# A nanobody against a cyanobacterial DUF6883 domain

The surface this nanobody covers combines strands bearing aromatic and aliphatic side chains, a helical edge rich in charge, and the loops around them. It belongs to a DUF6883 domain-containing protein from unclassified Cyanobacteriota. All structures and outcomes here come from model predictions, not experiments.

Target sequence: MRIPVGADIPQEKLTHYLLLPKARNDKSKFLAQAGFTQEHPDALRLAIVSLTQSTETVEDGNNEYGVFYRIEGTLQGINGRNLAVIIIWIRWDVDNSFHFVTLKPQREPRT

Starting nanobody: QVQLQESGGGLVQPGGSLRLSCAASGTFSPDAVLGWYRQAPGKERELVASILLTRYAEYAESVEGRFTISRDNVKNTLYLQMNSLKPEDTAMYYCRDILDNSWGQGTQVTVSS

Backbone model:
Amino acid sequence: MRIPVGADIPQEKLTHYLLLPKARNDKSKFLAQAGFTQEHPDALRLAIVSLTQSTETVEDGNNEYGVFYRIEGTLQGINGRNLAVIIIWIRWDVDNSFHFVTLKPQREPRT
Amino acid sequence: QVQLQESGGGLVQPGGSLRLSCAASGTFSPDAVLGWYRQAPGKERELVASILLTRYAEYAESVEGRFTISRDNVKNTLYLQMNSLKPEDTAMYYCRDILDNSWGQGTQVTVSS
């Protein structure tokens, strides 16, 4: 199954969470390697949408809000560099709409 | 605006445990990114842990394996369970609704040998 076109990515998750510079262990430094910056969040939005539309999901459990779906793939950067990522979506049970949850670096499996 | 109030801080010996609570005046959004930050005297505030949708928790390297963030949607409360405490964990701890940019007033944690 693929995430439908028009699925929601809240602007504040891009500007105030993913791209917000932090002192340590922040996602903004990881994303900056591919040229994504807080000042231009639409580039990151488009990259997330492009990877999402081209990739089959894996169902990744559920909670009281809905069903989680994960995507593993390559996020294409704007500076010619790419990132190996995991993207998490949720389908809300209340209305079956899809919402972006988070993006994180792929890590090699150890267990 | 959601108002946040931390509690559960105190004085504890090294190796001890504390559980911090953050009560919200309103209901957290399902999209909320909730977090705990800490600030030692003379240092910058740093993210300790964050959680999305009661499921996706992220931790600072310095606390991973020792601290656990959790969220109770019925009580509308964010928790930080702190185990194996060390003197370097001494700080004012703040809860935050990251997307709403709301902060609590803080609760002091002091780990003293």
């Amino acid at each position: 199954m693929r995430i439908p076109v028009g699925a929601d990515i809240p602007q504040e998750k891009l500007t105030h969470y993913l791209l917000l510079p932090k002192a340590r262990n922040d996602k903004s430094k990881f994303l900056a390697q591919a040229g994504f910056t807080q000042e231009h969040p639409d580039a990151l939005r488009l990259a997330i949408v492009s990877l999402t539309q081209s990739t089959e999901t894996v169902e990744d459990g559920n909670n009281e809000y809905g069903v989680f779906y994960r995507i593993e793939g390559t996020l294409q950067g704007i500076n010619g560099r790419n990132l190996a990522v995991i993207i998490i979506w949720i389908r809300w049970d209340v209305d079956n709409s899809f919402h972006f949850v988070t993006l994180k670096p792929q890590r090699e499996p150890r267990t | 605006q959601v108002q946040l109030q931390e509690s559960g801080g105190g004085l504890v010996q090294p190796g001890g445990s504390l559980r911090l609570s953050c009560a919200a005046s309103g209901t957290f959004s399902p999209d909320a990114v909730l977090g705990w930050y800490r600030q030692a005297p003379g240092k910058e505030r740093e993210l300790v842990a964050s959680i999305l949708l009661t499921r996706y928790a992220e931790y600072a390297e310095s606390v991973e394996g020792r601290f656990t963030i959790s969220r109770d949607n019925v009580k509308n409360t964010l928790y930080l369970q702190m185990n194996s405490l060390k003197p370097e964990d001494t700080a004012m701890y703040y809860c935050r609704d990251i997307l709403d940019n709301s902060w609590g007033q803080g609760t002091q944690v002091t780990v003293s040998s």

Numbering runs sequentially along each chain, with no antibody scheme. Each design changes the current lead, initially the starting nanobody, and is compared with it.

## CDR2 and CDR1 near target Y17 and W92

Problem: The binder's L52, in CDR2, rests against target Y17 and V101. What follows from L to A at position 52?

Solution: The change is disfavored by the calculation. Alanine only grazes those residues, and the binder's neighboring L53 loses its backbone hydrogen bond to target N63 and its contact with Y65. Despite a few new contacts elsewhere, leucine seems to help seat the loop in this sequence.

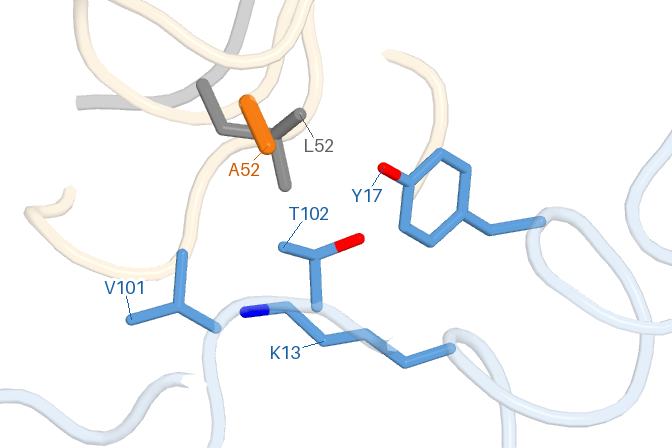
L to A at position 52 beside target K13, Y17, V101 and T102, with the old side chain gray, the new one orange and target residues blue. Throughout, dashed lines are the polar contacts of just the one model drawn; only those that persist from model to model count as bonds in the text.

Problem: In CDR1, the binder's P30 lies against target Y65 and W92. How does P to N at position 30 fare?

Solution: The calculation sees little difference, and the current lead stays. Asparagine meets the same two rings, which suggests that proline's rigidity is not essential here.

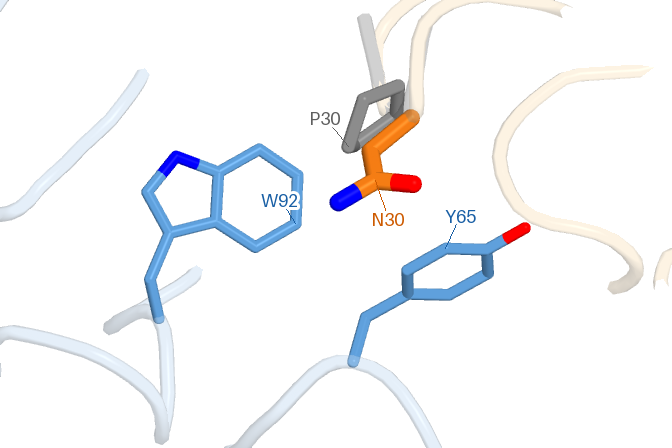
P to N at position 30, with target Y65 and W92.

Problem: The binder's D31 touches target W92 and sits near the like charge of target D8. What does D to L at position 31 do?

Solution: It brings a large predicted loss, and the model cannot place the binder reliably. Removing a repulsion sounds helpful, but target K13 is also nearby. The aspartate may be valued for that opposite charge, or for shaping CDR1.

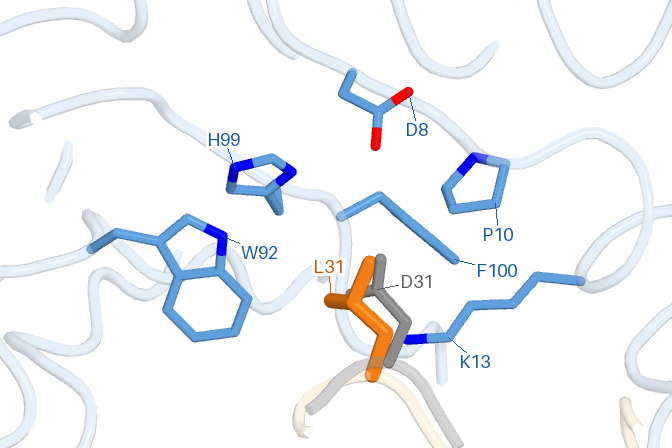
D to L at position 31, with target D8, P10, K13 and W92.

Problem: The binder's P30 contacts target Y65 and W92, while its E58 hydrogen-bonds to Y17 and forms a salt bridge with K27. What happens with P to R at position 30 plus E to D at position 58?

Solution: The pair outperforms in silico and becomes the current lead. R30 keeps both aromatic contacts, and D58 keeps the salt bridge without the hydrogen bond. Binder L53 now reaches target W92 and D31 no longer sits close to target D8, although binder R55 loses a salt bridge with D60. Arginine often lies well against aromatic rings, but neither change can be credited alone.

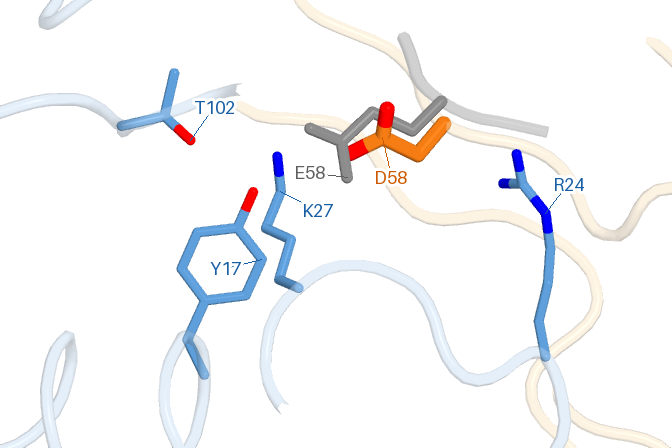
E to D at position 58, with target Y17, R24, K27 and T102.

## The helical edge and the strand surface

Problem: In CDR3, the binder's L99 nestles against E12 and K13 of a target helix. How does L to M at position 99 compare?

Solution: The modelled interaction gets weaker. Methionine keeps E12 but trades K13 for H16. Charged side chains have hydrocarbon stems, and leucine's shape probably fits these stems better.

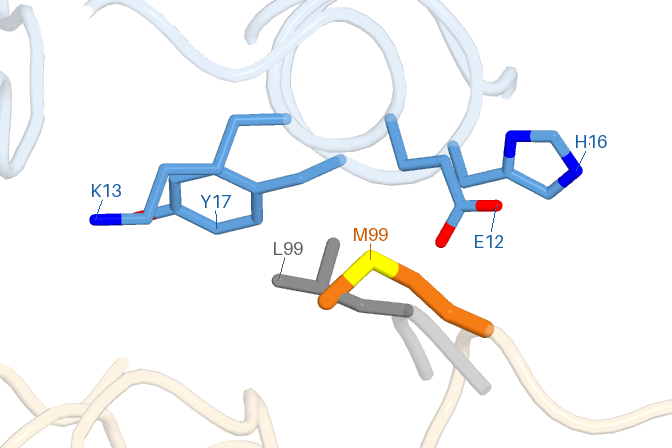
L to M at position 99, with target E12, K13, H16 and Y17.

Problem: The binder's R55, in CDR2, hydrogen-bonds to the backbone of target D60 and leans on F68. What comes of R to W at position 55?

Solution: The calculation strongly disfavors it and finds no trustworthy arrangement of the complex. A rigid indole probably cannot copy the way arginine lies along F68 while reaching the backbone with its polar tip.

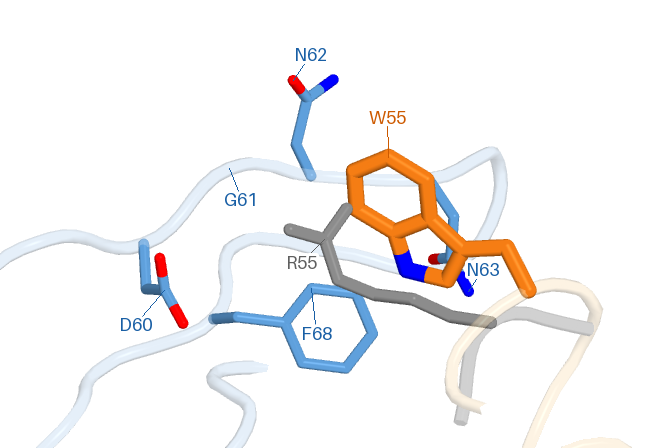
R to W at position 55, with target D60, N62, N63 and F68.

Problem: In the current lead, binder Y56 touches target T102, and L99 touches E12 and K13. What about Y to L at position 56 together with L to F at position 99?

Solution: The design underperforms badly in silico, leaving the binder's placement uncertain. Losing tyrosine's ring and hydroxyl could be responsible, as could crowding the helix with phenylalanine, and this design cannot separate the two.

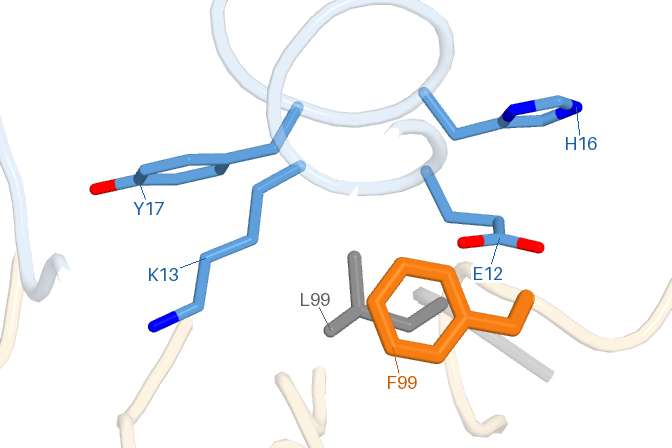
L to F at position 99, with target E12, K13, H16 and Y17.

Problem: Binder L52 contacts target Y17 and V101. Binder L53 spans Y65, F68, I90, W92 and V101, with its backbone bonded to N63. What results from L to Q at position 52 and L to V at position 53?

Solution: Predicted affinity is about level, so the current lead stands. Q52 hydrogen-bonds to target K13 and the backbone of V101. The shorter V53 keeps N63, Y65 and F68 but loses the other three. New polar bonds may offset the lost hydrophobic contact.

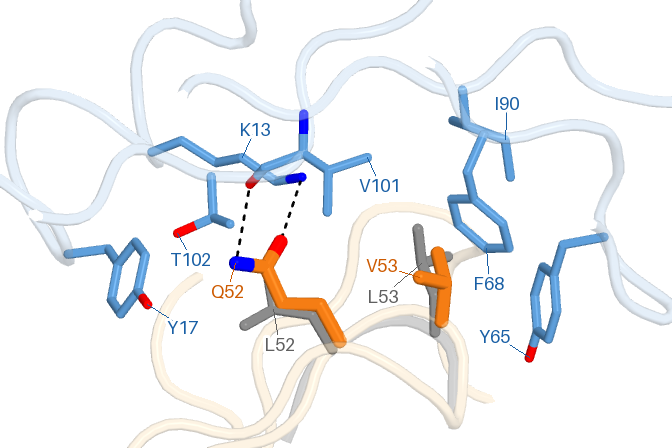
L to Q at position 52 and L to V at position 53, with target K13, Y17, Y65, F68, I90 and V101.

## Around target Y65 and V101

Problem: The binder's R30 lies against target Y65 and W92. How does the model respond to R to L at position 30?

Solution: This is expected to reduce affinity. Leucine touches both rings, but binder L53 loses target W92, and D31 again approaches target D8, even as R55 regains its salt bridge. Every residue placed here so far meets the same rings, so the difference may lie in arginine's charge or its effect on neighbors.

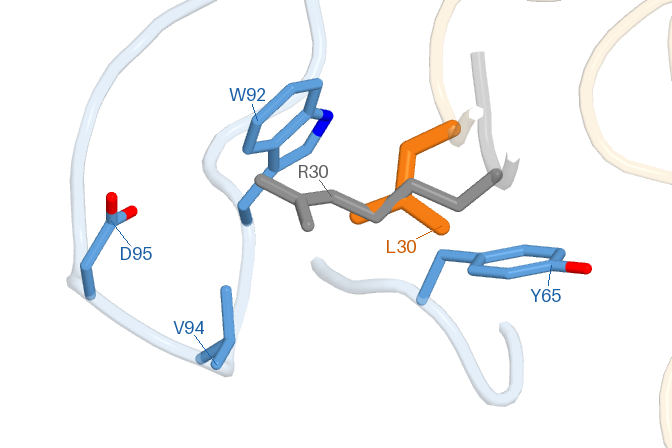
R to L at position 30, with target Y65, W92, V94 and D95.

Problem: Binder R30 meets target Y65 and W92, and binder L52 meets Y17 and V101. What is the effect of R to P at position 30 with L to D at position 52?

Solution: The result is a steep predicted loss, with no dependable binding geometry. Proline was compatible with the starting complex, so suspicion falls on the aspartate, whose charge would be costly to bury beside target V101.

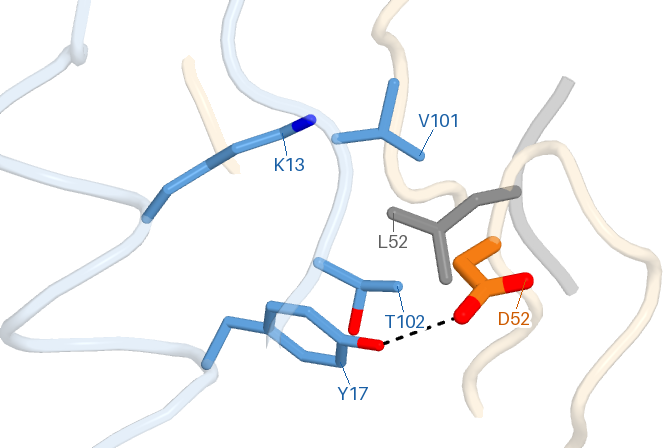
L to D at position 52, with target K13, Y17, V101 and T102.

Problem: Take the same binder residues, R30 on target Y65 and W92 and L52 on Y17 and V101. What if R to E at position 30 accompanies L to D at position 52?

Solution: This too is heavily disfavored by the calculation, which cannot settle on a complex. D52 is the shared feature and a plausible cause, but it is never tested alone, and reversing the charge at position 30 may also cost something.

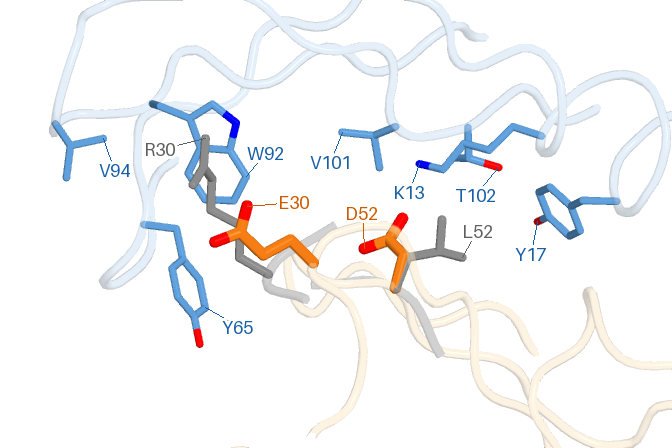
R to E at position 30 and L to D at position 52, with target Y17, Y65, W92 and V101.

Problem: The binder's T54, in CDR2, hydrogen-bonds to target N63. Where does T to N at position 54 take the design?

Solution: It gives a predicted gain and joins R30 and D58 in the current lead. Asparagine loses the hydrogen bond and only brushes target N63, E64 and Y65, so contacts do not explain the result. Its ease in adopting turn conformations might suit the loop.

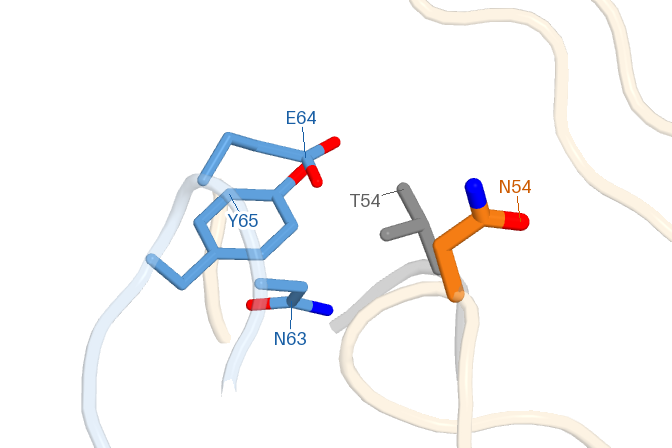
T to N at position 54, with target N63, E64 and Y65.

## CDR2 on the strands and CDR3 on the helix

Problem: Binder Y56 now hydrogen-bonds to target D60 and rests on F68 and I88. What does Y to S at position 56 produce?

Solution: The modelled interaction gets much weaker, and no convincing docked position emerges. Serine retains a hydroxyl, but it is probably too short to cover the hydrophobic residues or reach D60.

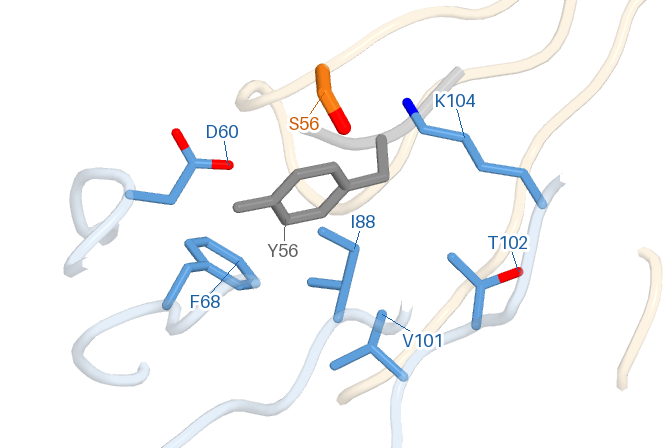
Y to S at position 56, with target D60, F68, I88 and V101.

Problem: Binder L99 still sits against target E12 and K13. How does L to V at position 99 turn out?

Solution: It is expected to reduce affinity sharply. Valine touches only E12, and binder D31 loses the salt bridge it makes with target K13 in the current lead. Contacts gained elsewhere do not compensate. Like methionine, valine gives up K13, suggesting that leucine's fit against this lysine matters.

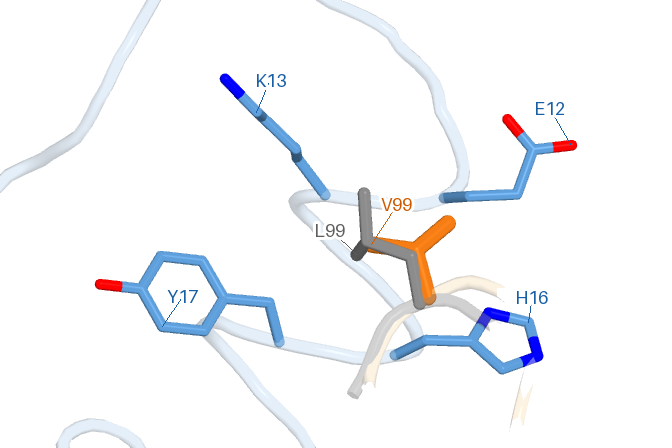
L to V at position 99, with target E12, K13, H16 and Y17.

Problem: Binder L52 now touches target Y17, V101 and T102. What does L to A at position 52 do in this background?

Solution: This time it is favored by the calculation and enters the current lead. Alanine scarcely reaches V101, but binder A57 gains a backbone hydrogen bond to target K104, and framework L47 gains contacts with N25 and D26. The smaller side chain may let the binder settle differently. The same change was a predicted loss before R30, N54 and D58 arrived, so its value depends on context.

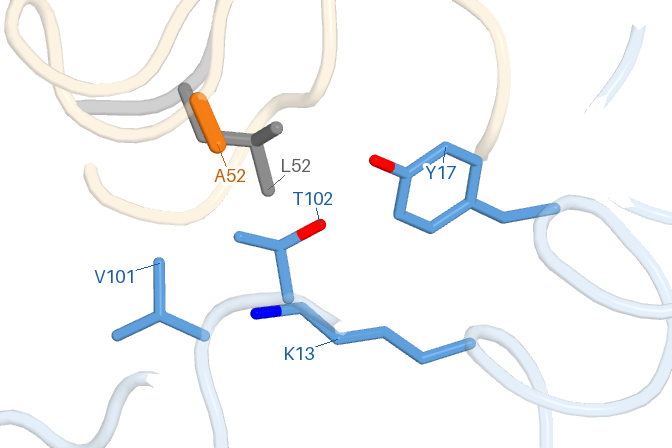
L to A at position 52, with target K13, Y17, V101 and T102.

Problem: Binder R55 bonds to the backbone of target D60 and touches F68, while the backbone of binder A57 bonds to K104. What follows from R to Y at position 55 with A to V at position 57?

Solution: The pair underperforms by a wide margin in silico. V57 retains its backbone bond, whereas Y55 keeps F68 but loses D60. Together with the tryptophan result, this points toward a need for arginine's reach and polar tip, though valine may contribute to the loss.

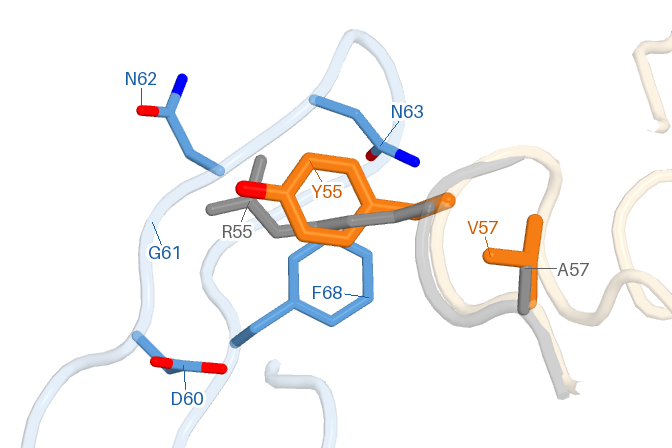
R to Y at position 55 and A to V at position 57, with target D60, N62, N63 and F68.

## What the target asks of a binder

The best design carries P to R at position 30, L to A at position 52, T to N at position 54 and E to D at position 58. The calculation strongly favors it over the start and is confident of its interface.

Final nanobody: QVQLQESGGGLVQPGGSLRLSCAASGTFSRDAVLGWYRQAPGKERELVASIALNRYADYAESVEGRFTISRDNVKNTLYLQMNSLKPEDTAMYYCRDILDNSWGQGTQVTVSS

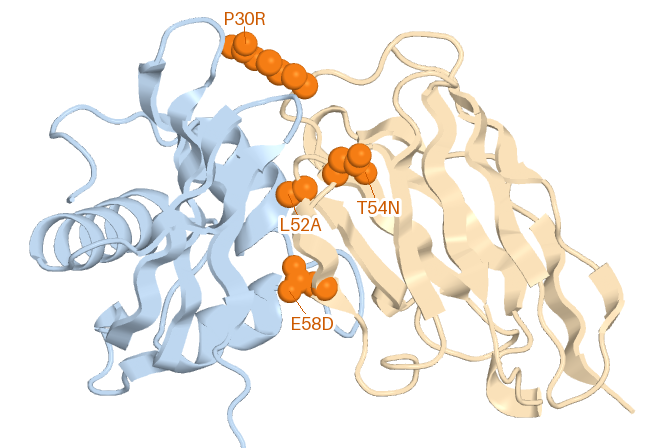
The whole final complex, with the target pale blue, the binder pale orange and side chains that differ from the start as orange spheres.

The predictions favor a CDR2 that covers the target's hydrophobic patch and bonds to its rim. Binder L53 spans target Y65, F68, I90, W92 and V101, although valine is tolerated alongside Q52. Long, polar R55 and aromatic Y56 each combine contact with target F68 and a hydrogen bond to D60. A small residue at position 52 is preferred only in the later background, with asparagine at 54.

Around that core, the predictions favor arginine at binder position 30 against target Y65 and W92, aspartate at 31 pairing with K13, aspartate at 58 pairing with K27 and K104, and leucine at 99 against E12 and K13. Binder framework residues 44 to 47 add contacts with the target loop from R24 to D26, though no design changes them.

The predictions argue against leucine at binder positions 30 and 31, a much smaller side chain at 56, and methionine or valine at 99. Aromatic residues at 55 and aspartate at 52 are also best avoided, though part or all of that evidence comes from paired changes.